User: The target is a sigma-70 family RNA polymerase sigma factor, possibly a single domain of it. Where does this nanobody sit on it?

Target: MIISDFTVPELNYFRENCNFVGLEIRVFDLRSQGVPLEEIAEILNMSVDGVKKISRKVNKKIIRVL

Starting nanobody: QVQLVESGGGLVQAGGSLRLSCAASGSTFSISFFGWYRQAPGKERELVAAIFTGSGYTYYADSVKGRFTISRDNAKNTVYLQMNSLKPEDTAVYYCAAKDFSKGVAYWGQGTQVTVSS

This is the structural model for those sequences.
């Protein structure tokens, strides 16, 4: 799932409906800007595997509101 | 108002193919999303494939990746689901849905039956 391909109205729909919590909000926003997961991990000062886990949760929440 | 009419369902042998159509009519200019959903007896309705009208992004459920393809013909206001390599587990009623994200509304078709025999 490539979140940076979504338009602003599509991204706003997900922000309003997905109930993102904690770091999910930050991961969603950075992914929407096209930031690779490795760079997100550096920005958030956490492991790449930790970011991947959060990123998968973000994807599941997006699919739930479809 | 948007109206959706599905067609193309039927009985097919395992390994076969079907193409579903969803003809959209009415005020479709604000539609943000088209999705194909399916519901088998005793199961919850599940999203199978989707296309976003703004971005063009497509989504597929893991169970159908590589076998199903969603596409859109803007001139005909029609969304298609090409279903290849069909399995008995694909047996369900298939529904087309359209969503207008700005209004927060969804429109649903009546559904078309797909039955895959072994």
């Amino acid at each position: 799932m490539i979140i940076s391909d979504f338009t602003v109205p599509e991204l706003n729909y997900f922000r309003e409906n997905c109930n993102f919590v904690g770091l999910e909000i930050r991961v969603f926003d950075l992914r929407s800007q096209g930031v690779p997961l490795e760079e997100i991990a550096e920005i958030l000062n956490m492991s790449v595997d930790g970011v991947k886990k959060i990123s998968r949760k973000v994807n599941k929440k997006i699919i739930r509101v479809l | 108002q948007v109206q959706l009419v599905e067609s193309g369902g039927g009985l097919v042998q395992a390994g076969g193919s079907l193409r579903l159509s969803c003809a959209a009519s009415g005020s479709t200019f604000s539609i943000s999303f088209f999705g194909w959903y399916r519901q088998a007896p005793g199961k919850e309705r599940e999203l199978v494939a989707a296309i976003f009208t703004g971005s063009g992004y497509t989504y597929y459920a893991d169970s159908v990746k590589g076998r199903f393809t969603i596409s859109r013909d803007n001139a005909k206001n029609t969304v298609y689901l090409q279903m290849n390599s069909l399995k008995p587990e694909d047996t369900a009623v298939y529904y087309c849905a359209a969503k207008d994200f700005s209004k927060g509304v969804a429109y649903w078709g009546q559904g078309t039956q797909v039955t895959v025999s072994s």

Expert: All structures and outcomes here are computed, not measured, so real binding may differ. The site spans the target's N-terminal region and its C-terminal end. With each chain numbered sequentially, without an antibody scheme, the target's last residue, L66, lies among binder F33, Y37, L47 and F52, and its backbone hydrogen-bonds to binder Y37 and K99. CDR2 covers target M1, F6, E10, F14 and I63, while F101 in CDR3 meets target Y13.

User: What do the binder mutations F33->V and Y57->R do?

Expert: Together they are predicted to be neutral, so the parent sequence stays. In CDR1, the smaller V33 loses contact with target L66. In CDR2, R57 leaves target M1 but keeps F6, adding a salt bridge to D5 and a hydrogen bond to the I2 backbone. Binder S55 lets go of target F6 and E10, so gains and losses may cancel.

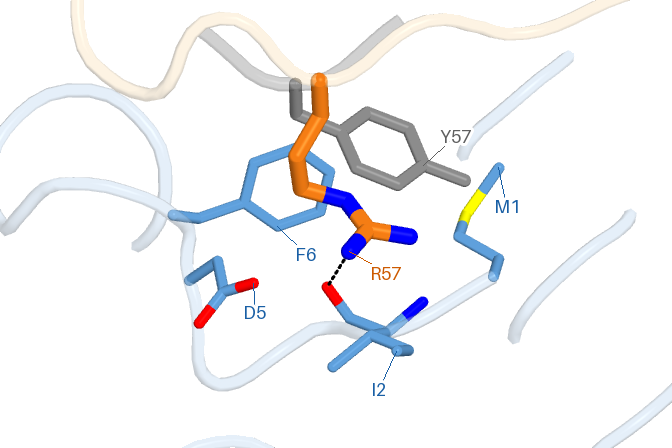
Y57->R is shown with the old side chain gray, the new one orange, and target M1, I2, D5 and F6 blue. In every panel, a dashed line is a polar contact in that particular model; the discussion ignores those that don't recur across predictions.

User: What about F52->S with G54->D?

Expert: This mutant comes out behind in the prediction, with no reliable placement on the target. Serine removes a CDR2 ring that touches target F6, E10, F14 and L66, and aspartate puts negative charge near target E10. Either could be responsible.

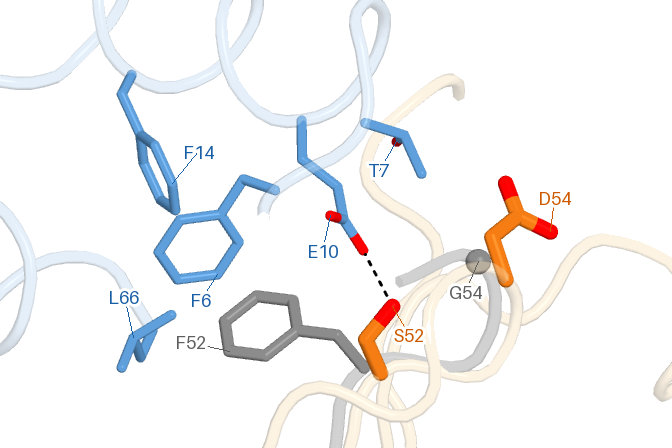
F52->S and G54->D are shown with target F6, T7, E10, F14 and L66.

User: And F33->Y with T58->I?

Expert: The modelled interface improves greatly, and this becomes the parent sequence. Y33 rests against target L66 as phenylalanine does, while position 58 in CDR2 has no lasting target contact before or after. The contacts don't explain the gain, and neither mutation can take sole credit.

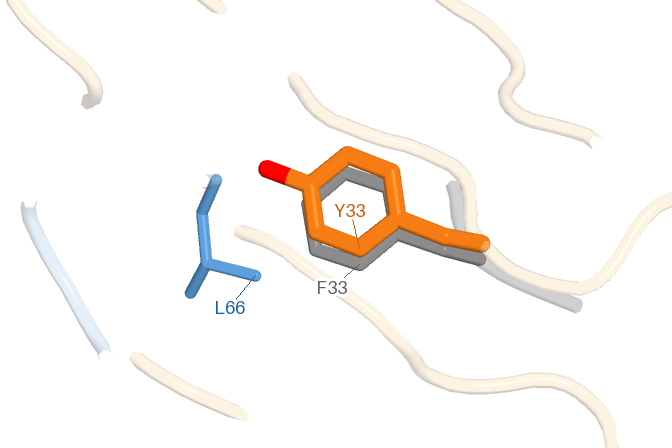
F33->Y is shown beside target L66.

User: How does S55->K fare?

Expert: It comes out level in the prediction and is not kept. In CDR2, serine touches target F6 and hydrogen-bonds to E10, whereas lysine forms a salt bridge with target D5. Target E10 also loses a hydrogen bond from the binder's G54 backbone and gains one from S32, suggesting an even trade of polar contacts.

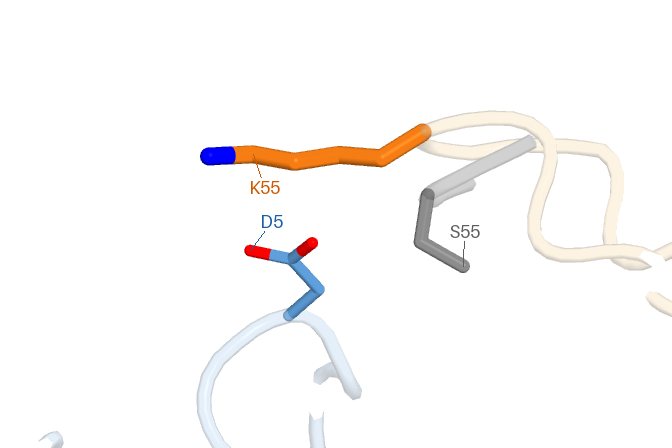
S55->K is shown near target D5, with the old binder laid onto the new pose.

User: What happens with Y33->F and S102->N?

Expert: The pair is predicted to be deleterious. Either ring at 33 contacts target L66, and neither residue at 102 in CDR3 steadily engages the target. The tyrosine hydroxyl may matter, but the contacts show no reason, and the second mutation clouds the comparison.

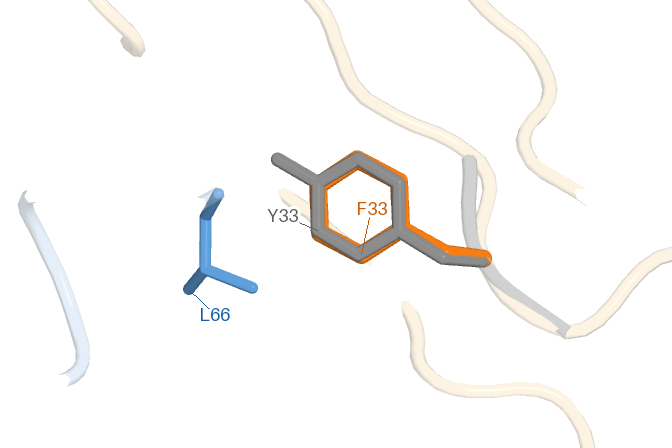
Y33->F is shown next to target L66.

User: How about F52->R with Y59->P?

Expert: The modelled interface deteriorates sharply, leaving no trustworthy pose. Arginine puts a charge into a largely hydrophobic patch, while proline removes the ring lying against target I63 and may distort the CDR2 backbone.

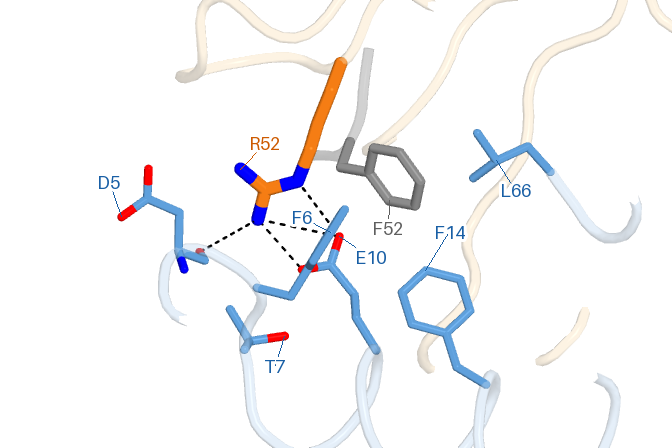
F52->R is shown among target D5, F6, T7, E10, F14 and L66.

User: What do Y33->S and F101->Y give?

Expert: They are expected to reduce affinity greatly, and the binder's position becomes uncertain. Serine probably cannot cover target L66 as a ring does, and a hydroxyl at 101 may fit poorly where phenylalanine meets target E10 and Y13. Their effects can't be separated.

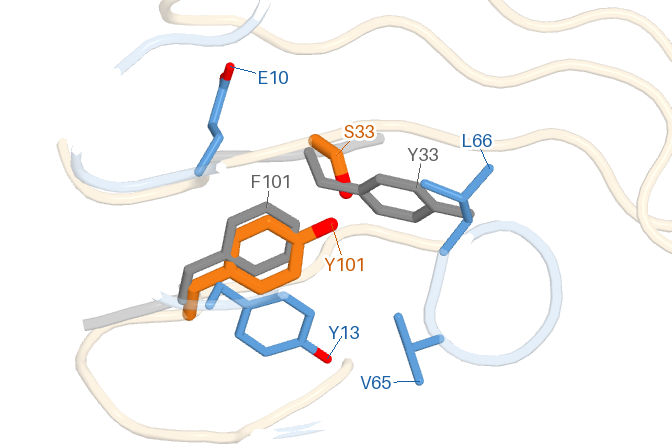
F101->Y and Y33->S are shown with target E10, Y13, V65 and L66.

User: And F101->L alone?

Expert: It comes out behind in the prediction. Leucine keeps contact with target Y13 but not E10, and the backbones of binder G54 and S55 lose their hydrogen bonds to that glutamate. The broad phenyl ring may help hold it facing CDR2.

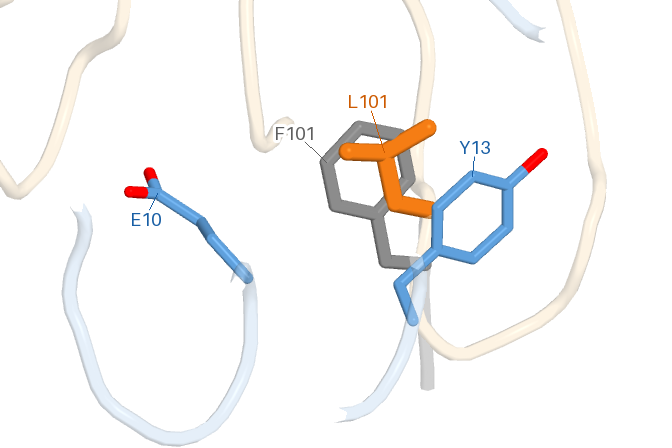
F101->L is shown against target E10 and Y13.

User: What if S55->I accompanies F101->L?

Expert: This is also predicted to be deleterious. I55, lacking a hydroxyl, touches target D5 in place of F6 and E10, and L101 lies against target Y13 and F14. Binder F52 loses target F14, and binder G54 loses its bond to target E10. The new packing apparently fails to compensate.

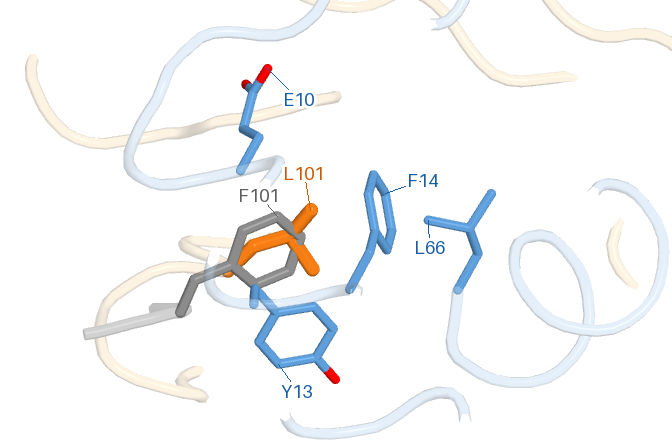
F101->L is shown with target E10, Y13, F14 and L66.

User: What does F52->P do?

Expert: A large deterioration of the modelled interface follows, with no dependable pose. This single mutation shows how sensitive position 52 is. Proline probably cannot span target F6, E10, F14 and L66 as the ring does, and it may also strain the backbone.

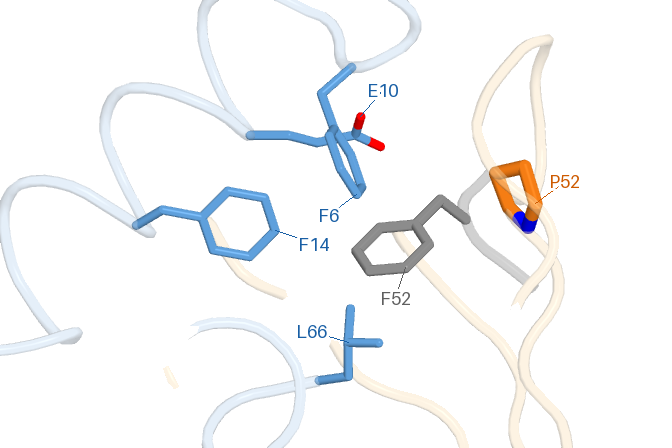
F52->P is shown amid target F6, E10, F14 and L66.

User: And G104->N?

Expert: It is expected to enhance affinity and joins the parent sequence. Glycine at this CDR3 position makes no stable target contact, whereas the asparagine amide hydrogen-bonds to target N17, plausibly extending the interface.

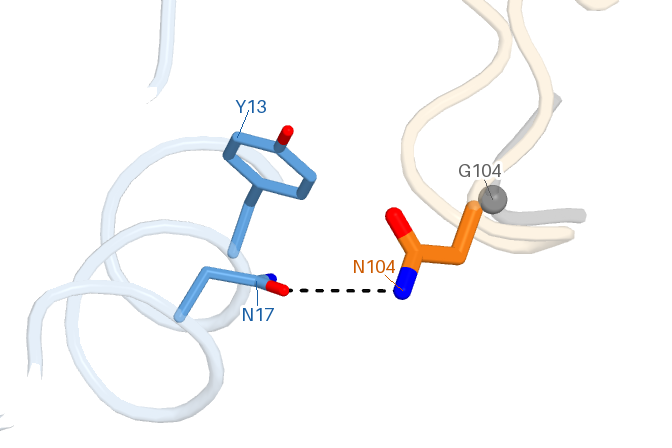
G104->N is shown near target Y13 and N17.

User: How do S55->G and Y59->R fare?

Expert: This mutant falls far behind in the prediction and cannot be placed with confidence. Glycine removes the hydroxyl that bonds to target E10 and may loosen CDR2, while arginine puts a charge where tyrosine meets the hydrophobic target I63. Either may contribute.

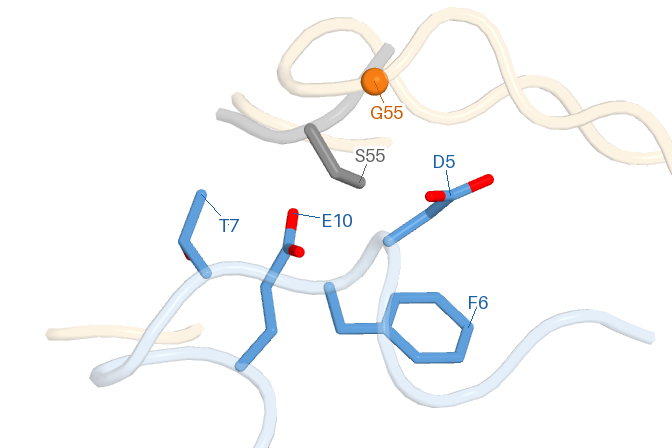
S55->G is shown with target D5, F6, T7 and E10.

User: What about G54->L?

Expert: The modelled interface deteriorates. Leucine touches target T7 but loses glycine's backbone hydrogen bond to target E10, and binder S55 trades target F6 and E10 for D5. CDR3 gains contacts with target L66 and Y13, yet bulk at 54 seems to unsettle CDR2.

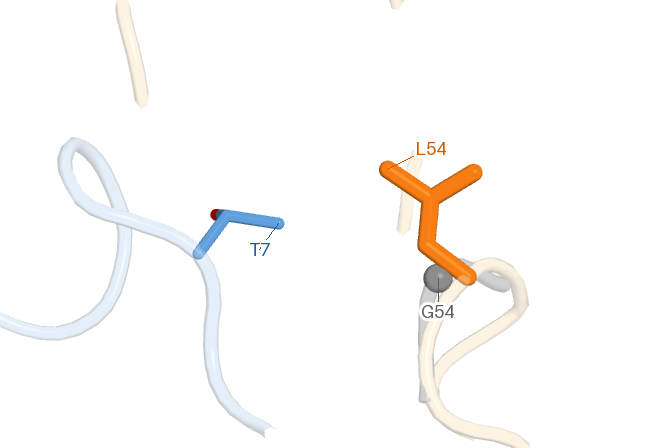
G54->L is shown beside target T7, with the old binder laid onto the new pose.

User: What is the effect of N104->T?

Expert: It is expected to reduce affinity. Threonine only grazes target N17, probably because its shorter side chain cannot reproduce asparagine's hydrogen bond.

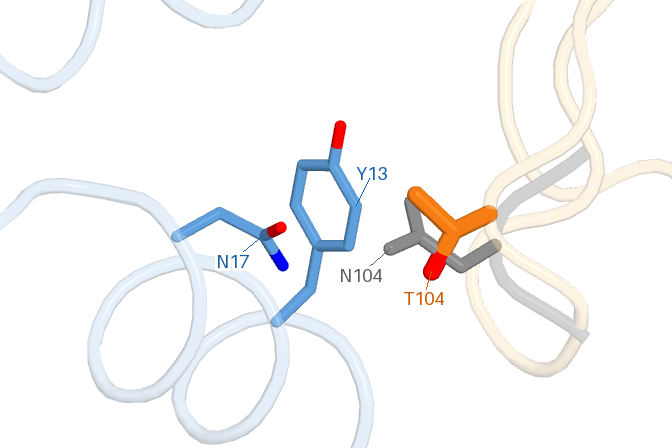
N104->T is shown with target Y13 and N17.

User: And F101->V with N104->D?

Expert: The combination is predicted to be strongly deleterious, and no convincing pose emerges. Valine offers much less surface to target E10 and Y13. Aspartate replaces the amide that bonds to target N17 with a charged group that can only accept hydrogen bonds. Both are plausible causes.

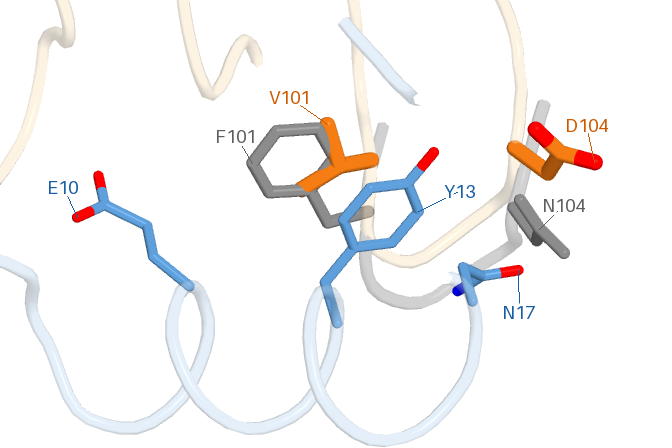
F101->V and N104->D are shown with target E10, Y13 and N17.

User: What happens with F52->P and G54->N?

Expert: The mutant comes out far behind in the prediction. The pose shifts, and neither new residue holds the target, so the ring's packing and glycine's bond to target E10 are gone. Target L66 packs against binder K99 and F101 instead of Y37. Since F52->P alone is already very damaging, it could account for this.

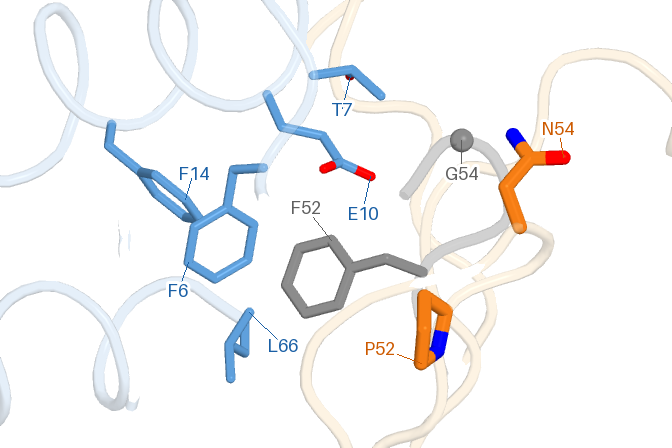
F52->P and G54->N are shown with target F6, T7, E10, F14 and L66.

User: How about G56->S with N104->P?

Expert: The pair is predicted to be beneficial and is carried forward. P104 gives up the hydrogen bond to target N17 and lies against target Y13, while S56 in CDR2 stays, like glycine, without a firm contact. Target E10 now hydrogen-bonds to binder S32 instead of G54 and S55, and binder S55 and S102 gain target D5 and P9, respectively. Proline suits aromatic faces and may stiffen CDR3, but neither mutation is tested alone.

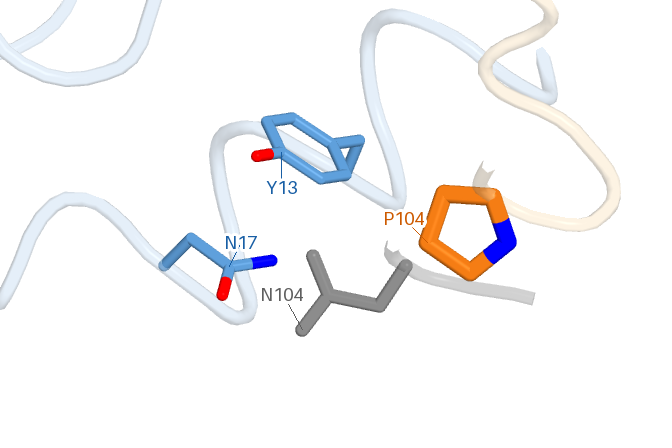
N104->P is shown near target Y13 and N17.

User: Which design is best overall?

Expert: That last mutant, which comes out far ahead of the start in the prediction and has a confidently modelled interface. It carries F33->Y, G56->S, T58->I and G104->P.

Final nanobody: QVQLVESGGGLVQAGGSLRLSCAASGSTFSISYFGWYRQAPGKERELVAAIFTGSSYIYYADSVKGRFTISRDNAKNTVYLQMNSLKPEDTAVYYCAAKDFSKPVAYWGQGTQVTVSS

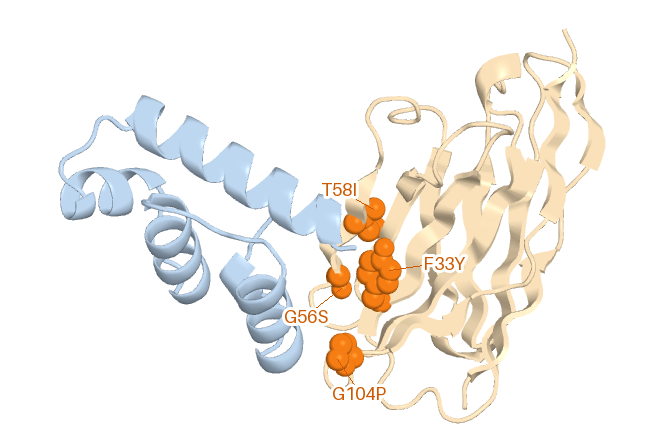
The final complex is shown with the target pale blue, the binder pale orange, and side chains that differ from the start as orange spheres.

User: So what does this target want from a binder?

Expert: The predictions favor a largely aromatic surface. Binder F52 bridges target F6, E10, F14 and L66, and binder F101 covers target E10, Y13 and L66. Every mutant that replaces either phenylalanine fares worse. Binder Y33, Y37 and L47 surround target L66, with Y37 bonding to its backbone. Binder Y57 covers target M1 and F6, and binder Y59 covers target I63. Tyrosine looks preferable at 33 and 59, though that evidence comes only from paired mutations.

Polar contacts appear more exchangeable. Target E10 can take its hydrogen bond from CDR1 or CDR2, and mutants with a salt bridge to target D5 show no net predicted gain. At binder 104, the predictions favor asparagine reaching target N17 or, alongside S56, proline against target Y13, with threonine behind asparagine. They also favor keeping glycine at 54 and avoiding small or charged residues at 52, aliphatic ones at 101, and proline at 52 or, less certainly, proline or arginine at 59.